# Mutating a minibinder against a spore coat protein U/FanG domain

The target is a spore coat protein U/FanG domain-containing protein from an unclassified Candidatus Fonsibacter, possibly just one domain of it.

Target sequence: MISSKKKSKILLMKSTTKLTCLIGLLIFCKSDFVKAQTTTSGTFLVSFGVSDSCSISADTMAFAPYSGSQITATSAISVNCTSGTDYAVSFNDAANSGSVYYLVKTGGSAAVDSNRLEVTFTNGSSILTQGVAAFRGTGIGSRAVAGTITGTMAALQTGKLAGSYIKIMTLNVVY

Starting minibinder: MSERPSIDLDVVIYPEEEDGEDYYVVSLEDKGGVLDEKKAKTLKEAEEFAKSLIKQLREWARKQGYDIEIRLHREGVEEQ

This is the structural model for those sequences.
Amino acid sequence: MISSKKKSKILLMKSTTKLTCLIGLLIFCKSDFVKAQTTTSGTFLVSFGVSDSCSISADTMAFAPYSGSQITATSAISVNCTSGTDYAVSFNDAANSGSVYYLVKTGGSAAVDSNRLEVTFTNGSSILTQGVAAFRGTGIGSRAVAGTITGTMAALQTGKLAGSYIKIMTLNVVY
Amino acid sequence: MSERPSIDLDVVIYPEEEDGEDYYVVSLEDKGGVLDEKKAKTLKEAEEFAKSLIKQLREWARKQGYDIEIRLHREGVEEQ
């Protein structure tokens, strides 16, 4: 009766396998759904570098809610420099990793991956990091737009908690 | 119909010393701790930085439709 022995072993293995797979599927599906939810974020560009010859200001960079696809946001940078004064605008802040900056979730910590969103900044063509000249120009004696910074949140940042994410960036004007 | 998100923040200015050099810290904080911080050479710079930061935070919240509360604290410095 070789069939009866194999039948009993097969039934036991089927039941155990069924239960394990069901539990694994439920836990996996639940975790992925909860952790992949939409976030809200903002990057705040606060100007330093006010002097007798130049002042600088920036629009707040506000992102749409991040849901796992790439998104961008912009900030217009304005200067008011004395007529004829040549200037350069750059970030004062070092990137958190390579060329990447972290926005930190309110109530959270930059040390915790689920509490940070990664952003990179460009001036349309070049990646901006600490000390890299984003814009150069010559003052006209009144307020003028120096240029636009684009922030990009890359796709596939998974496991991020829902909430508000904030980064303060400082700008320097050298003249 | 959505409810307006609410954000509660503290901006803290305090003196600090590192390697024999005195400076001021402007710290952005909430219940979870420090979100970000910046150094300033003088109290005047720290206060102007904090003022500009608070203004930008309020403008951002307005554009996003958030309710925001921001408190400015000075620790270990005289109020102006």

Every structure and every effect on binding described here comes from computation rather than measurement.

## The binder's third strand and helix

The first mutant, D36E, is predicted to bind far worse than the starting design, our initial incumbent. On the binder's third strand, Asp36 forms a salt bridge with the target's Lys167, lies against its Ile168 and hydrogen-bonds to that residue's backbone. With glutamate, the binder cannot be placed reliably. The charge is unchanged, so the extra methylene probably spoils the geometry.

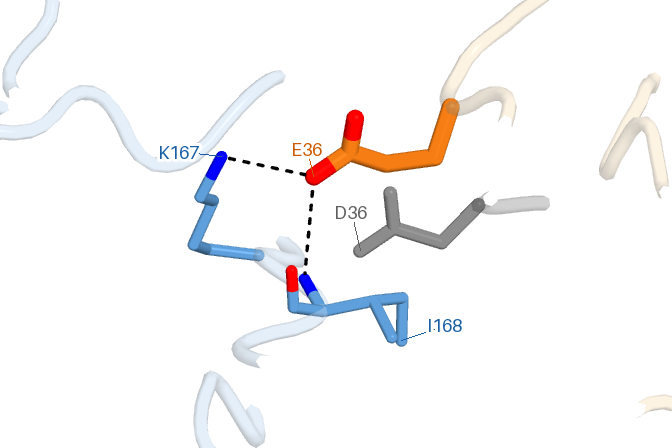
D36E beside the target's Lys167 and Ile168, with the old side chain gray, the new one orange and target residues blue. Dashes in these pictures mark polar contacts in a single prediction; the text counts only contacts that most of the models share.

L53V, in the binder's helix, is predicted to be neutral. Leu53 touches the target's Val46 and Ile168, while the shorter valine reaches only Ile168. The binder shifts and its Leu57 meets the target's Ile166, perhaps trading one hydrophobic contact for another. The incumbent keeps leucine.

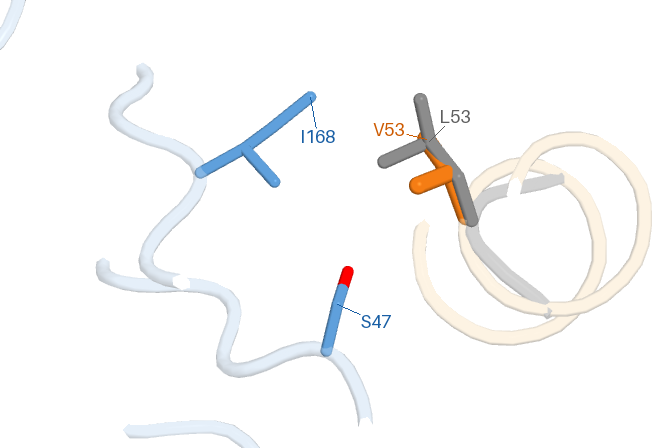
L53V near the target's Ser47 and Ile168, with the old binder superimposed on the new pose.

## The loop facing Thr106 and Gly107

With D30L, computed binding goes down sharply. The binder's Asp30 sits in a loop, resting against the target's Thr106 and hydrogen-bonding to the backbone of Gly107. Leucine has a similar shape but no polar atoms to make that bond, and the mutant has no dependable docking position.

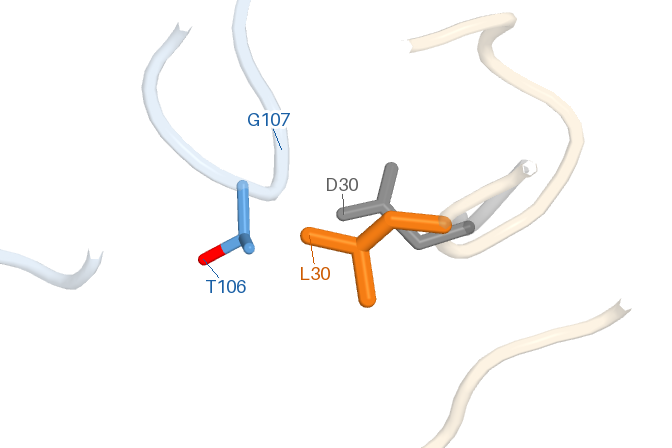
D30L by the target's Thr106 and Gly107, overlaid on the earlier pose.

D30Q is far inferior by the score, and its placement is also uncertain. Glutamine can hydrogen-bond, so polarity alone is evidently insufficient. The loop may need aspartate's short reach, its negative charge or both. Asp30 stays.

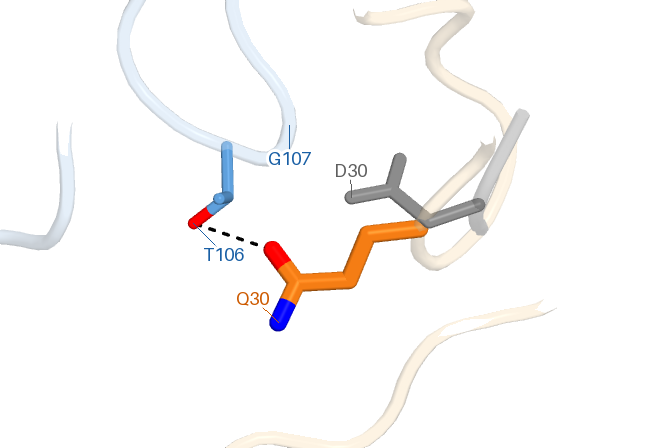
D30Q next to the target's Thr106 and Gly107.

## The second strand, the helix and its far end

The double mutant L28F+Q56N is predicted to bind much worse. The binder's Leu28, on its second strand, leans on the target's Ile168, while Gln56 in the helix hydrogen-bonds to the target's Thr60 and Leu45 backbone. No convincing complex emerges. The ring could crowd the interface or the shorter amide could fall short, and this mutant cannot separate the two.

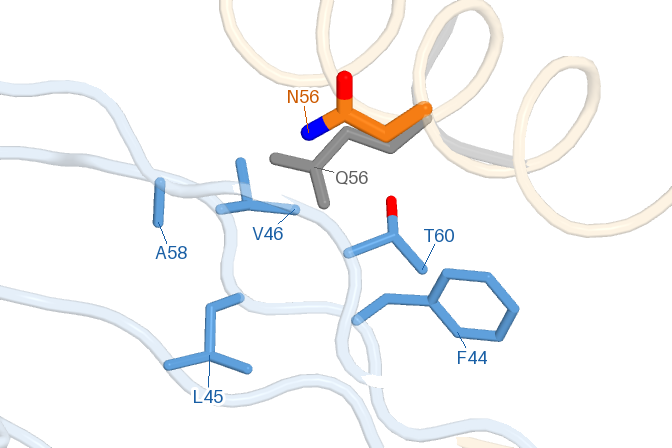
Q56N overlaid on the earlier pose, among the target's Phe44, Leu45, Val46, Ala58 and Thr60.

A40F+Y66V is predicted to be beneficial and becomes the incumbent. Binder position 40, on the third strand, has no consistent target contact as either residue in this comparison. In the loop after the helix, Tyr66 touches and hydrogen-bonds to the target's Thr40, whereas valine only grazes Ser164. Elsewhere, the binder's Ile7 gains contact with the target's Thr106, and its Gln64 bonds to the target's Phe63 backbone. The benefit may be indirect, and neither mutation can claim it alone.

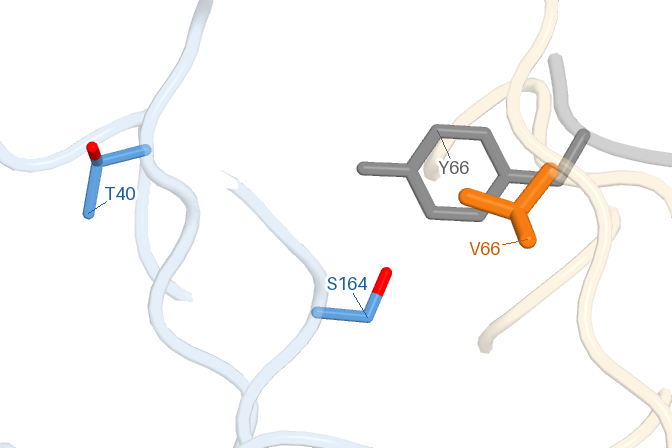
Y66V with the target's Thr40 and Ser164.

Computed binding goes up with Q64V. At the end of the binder's helix, glutamine's hydrogen bond to the target's Phe63 backbone gives way to valine nestling against Thr40. The binder's Leu53 also gains contacts with the target's Phe44 and Val46, and its Gln56 with Phe44. A compact hydrophobic group plausibly seats the helix better. Val64 joins Phe40 and Val66 in the incumbent.

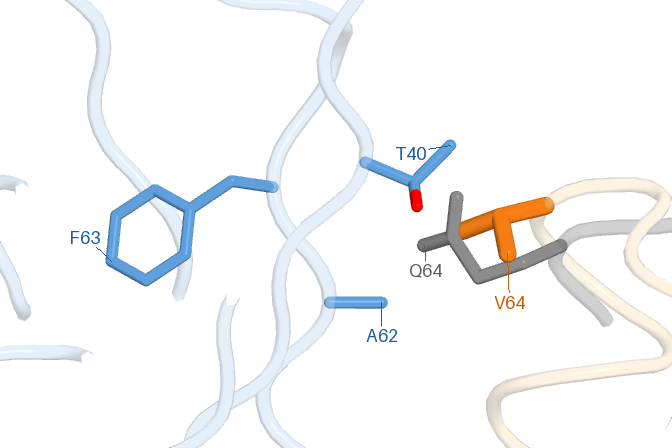
Q64V near the target's Thr40, Ala62 and Phe63.

Trimming that residue with V64A is predicted to be strongly deleterious. Alanine loses the target's Thr40, and the pose moves. The binder's Leu53 and Gln56 leave the target's Phe44, and Gln56 loses its bond to the Leu45 backbone, although Trp60 picks up the target's Ile166. A single methyl group seems too little here, so valine remains.

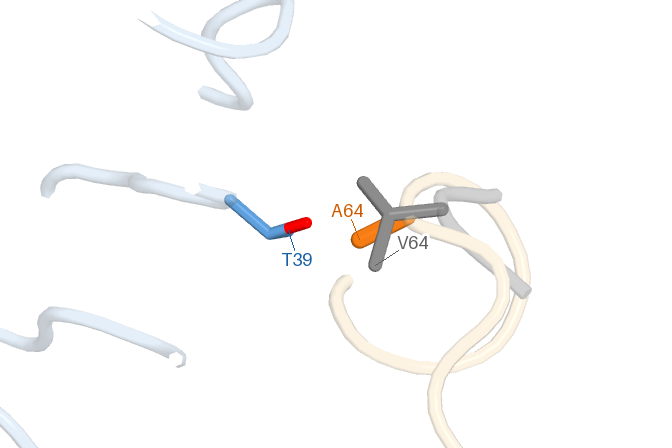
V64A near the target's Thr39, with the old binder superimposed on the new pose.

L57Y+E59Q, both in the helix, is predicted to bind far worse. In the incumbent, Leu57 lies against the target's Phe44 and Glu59 hydrogen-bonds to its Thr60. The mutant cannot be docked with confidence. Tyrosine brings bulk and a hydroxyl to a hydrophobic contact, while glutamine removes a charge, and either could be responsible.

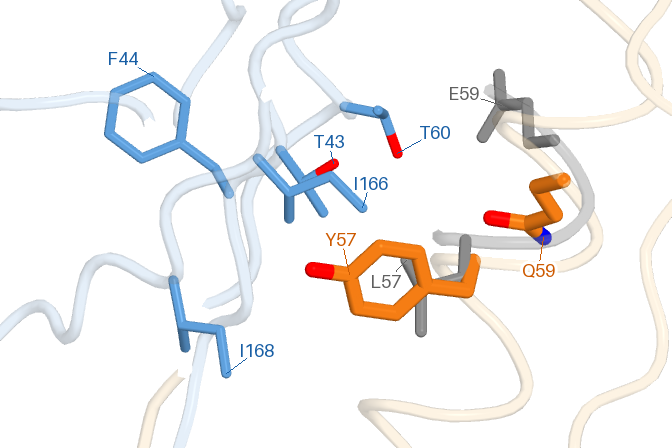
L57Y+E59Q amid the target's Thr43, Phe44, Thr60, Ile166 and Ile168.

## The sheet and its connecting loop

By the score, L9I+L35F is far inferior. Binder position 9, on the first strand, just brushes the target's Ile166 with either side chain. On the third strand, Leu35 rests on the target's Thr106, a contact phenylalanine fails to hold. The binder's Leu53 and Val64 also lose the target's Phe44 and Thr40, respectively. The ring is the more visible suspect, but isoleucine could be disturbing the sheet too.

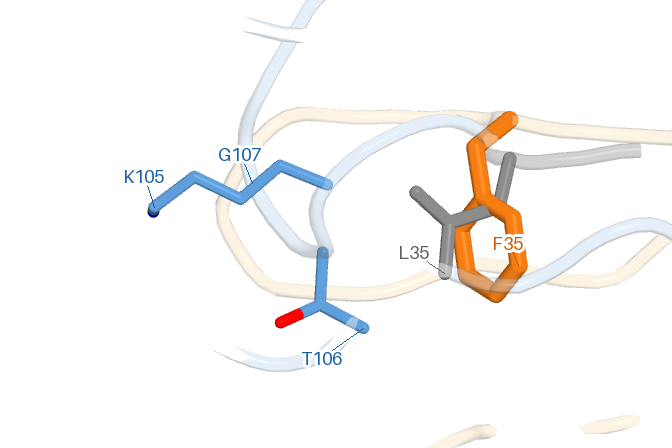
L35F beside the target's Lys105, Thr106 and Gly107.

For L9D+D30K, computed binding falls steeply, and no trustworthy pose is found. The first mutation puts a charge where leucine skims the target's hydrophobic Ile166. The second swaps the aspartate bonded to the target's Gly107 backbone for a long, positive side chain. This fits the earlier losses at binder position 30, though the blame cannot be divided.

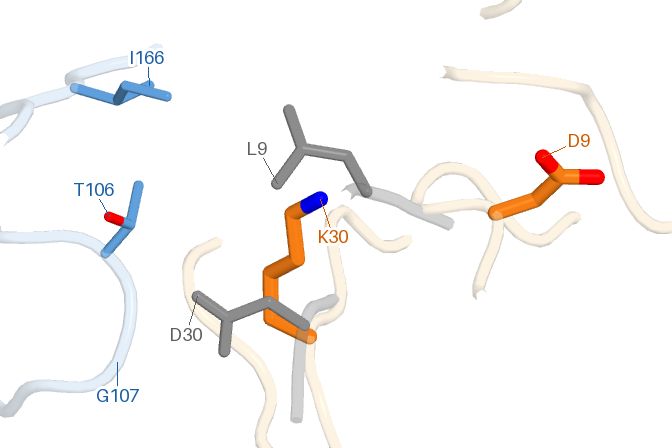
L9D+D30K overlaid on the earlier pose, with the target's Thr106, Gly107 and Ile166.

D36L is predicted to be highly deleterious, leaving the binder's position unresolved. The incumbent's Asp36 touches the target's Ile168 and hydrogen-bonds to its backbone. Leucine offers hydrophobic surface but no polar group. Taken with D36E, this suggests the site needs both aspartate's chemistry and its length. The incumbent stands.

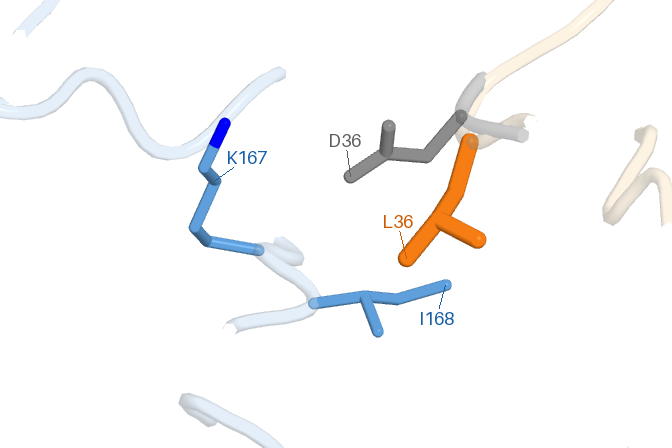
D36L overlaid on the earlier pose, by the target's Lys167 and Ile168.

## The helix's polar contacts

Q56Y is predicted to bind worse. The binder's Gln56 touches the target's Phe44 and hydrogen-bonds to the backbones of Leu45 and Ala58, while its own backbone bonds to Thr60. Tyrosine keeps the Ala58 bond and leans on Leu45, but drops the rest. As the pose shifts, the binder's Phe40, Phe49 and Leu53 lose the target's Phe48, Val46 and Phe44, respectively, while Trp60 gains Ile166. Glutamine's amide, both donor and acceptor at the right reach, probably suits these exposed backbone groups better.

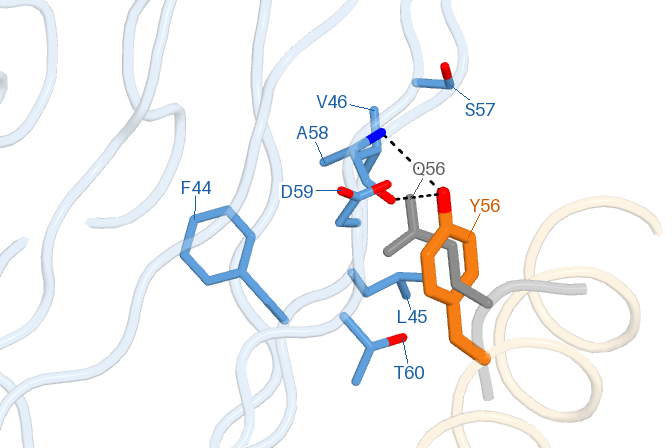
Q56Y among target residues including Phe44, Leu45, Ala58 and Thr60.

V64R comes out inferior by the score. Arginine keeps the contact with the target's Thr40, adds Ala62 and hydrogen-bonds to the backbones of Ala62 and Phe63. However, the binder's Gln56 loses the target's Phe44 and Ala58, and Glu59 loses its bond to the target's Thr60. Local gains may cost contacts along the helix. Valine stays, ahead of both longer polar residues and the smaller alanine.

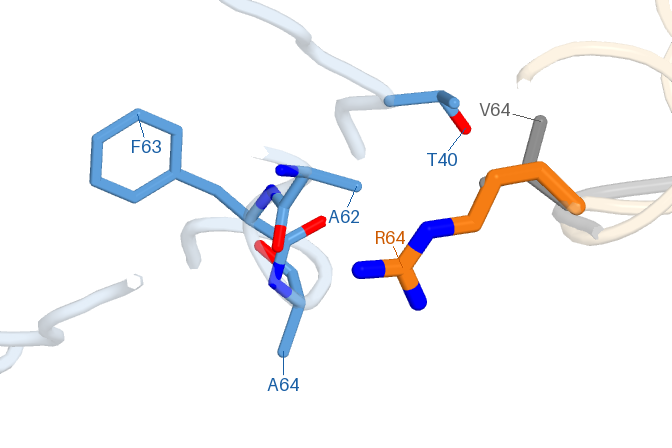
V64R by the target's Thr40, Ala62, Phe63 and Ala64, with the old binder superimposed on the new pose.

## Across the three strands

K39A leaves computed binding about where it was. The binder's Lys39, on the third strand, makes only glancing contact with the target's Phe48, and alanine makes no steady contact. This side chain appears to contribute little, and the mutation is not carried forward.

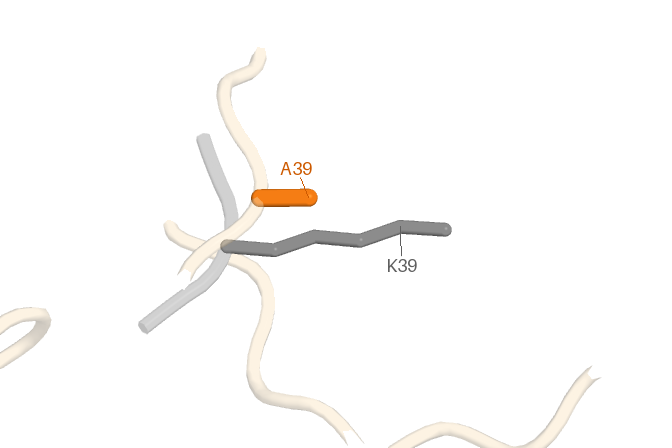
K39A, with no target residue near enough to be drawn.

The mutant I7G is predicted to bind far worse. Ile7, on the binder's first strand, sits against the target's Thr106, and glycine has no side chain to do so. The binder's Leu53 and Gln56 lose the target's Phe44, and Trp60 loses Thr40. New contacts from the binder's Asp30, Lys38 and Trp60 to the target's Thr106, Thr170 and Ile166, respectively, do not compensate. Glycine's flexibility may also loosen the strand.

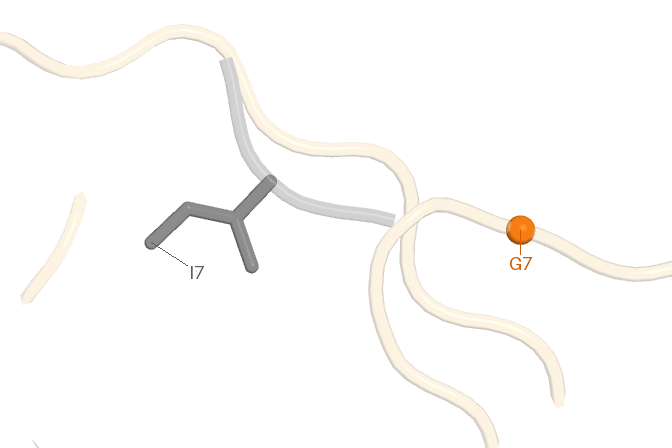
I7G with the old binder superimposed on the new pose and no target residue within drawing range.

L28M is superior by the score and takes over as the incumbent. Leucine touches only the target's Ile168, whereas methionine spans Ile166 and Ile168, and the binder's Trp60 reaches Ile166 too. A flexible, unbranched chain plausibly fits across the two isoleucines where a rigid ring might not. Here too, Leu53 and Gln56 lose the target's Phe44 and Trp60 loses Thr40, so those losses alone cannot explain the earlier setbacks.

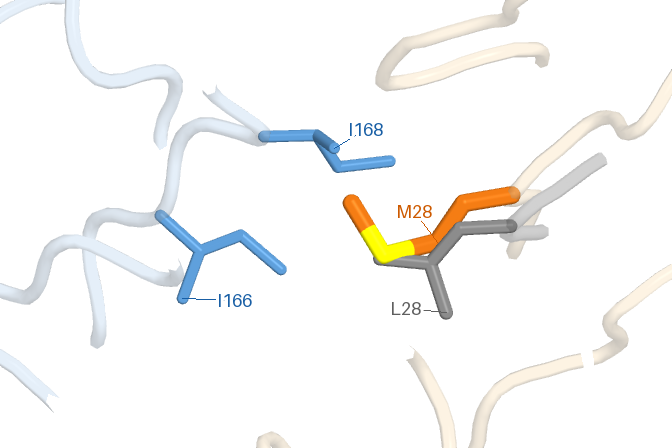
L28M against the target's Ile166 and Ile168.

## The middle of the helix

With S52Y+L53I, computed binding goes down a long way. The binder's Ser52 has no lasting target contact, while tyrosine touches the target's Val46 and hydrogen-bonds to its Ala58 backbone. Isoleucine keeps Leu53's contact with the target's Ile168 and adds Val46, and the binder's Phe49 gains Phe48. These added contacts do not explain the result, and neither mutation is kept.

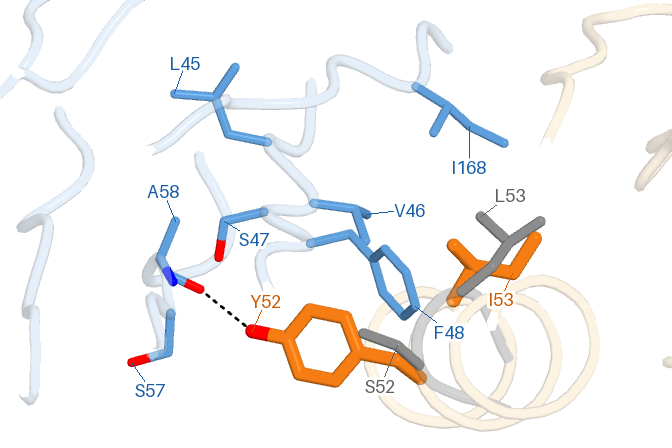
S52Y+L53I among target residues including Val46, Phe48, Ala58 and Ile168.

## What the target wants

The best design carries L28M+A40F+Q64V+Y66V. It is predicted to bind far better than the start, with a confidently modelled interface.

Final sequence: MSERPSIDLDVVIYPEEEDGEDYYVVSMEDKGGVLDEKKFKTLKEAEEFAKSLIKQLREWARKVGVDIEIRLHREGVEEQ

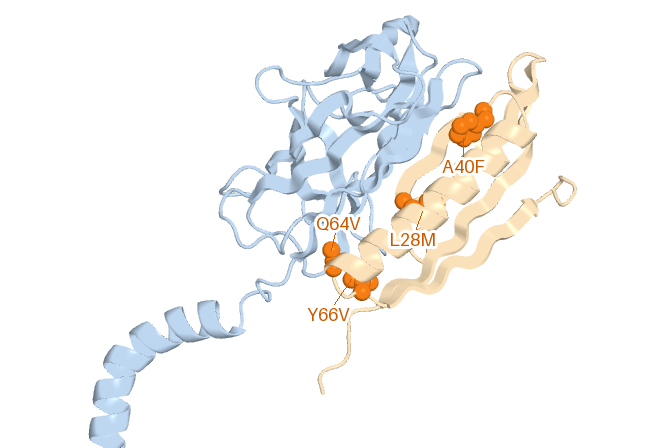
The final complex, with the target pale blue, the binder pale orange and side chains that differ from the start as orange spheres.

The predictions favor hydrophobic cover for the target's Ile166 and Ile168. The binder's Met28 spans both, Phe49 and Leu53 meet Ile168, and Trp60 stretches from Ile166 to the target's Ser164, Ala62 and Thr60. The binder's Ile7 and Leu35 supply aliphatic contacts to the target's Thr106.

Among polar contacts, they favor aspartate at binder positions 30 and 36, bonded to the target's Gly107 and Ile168 backbones, with Asp36 also pairing with Lys167. The binder's Lys38, never mutated, forms a salt bridge with the target's Asp93 and also bonds to the Ile168 backbone, while Glu59 bonds to the target's Thr60. Glutamine is preferred at binder position 56 and valine at 64, although neither is among the final model's main contacts.

The predictions argue against replacing either aspartate, stripping down positions 7 or 64, or putting a long polar chain at 64. Aromatic rings at 28, 35, 52, 56 and 57 all appear in inferior mutants, though only position 56 is tested alone. Extra contacts are no guarantee of better computed binding, so judge each mutation by what happens across the whole interface.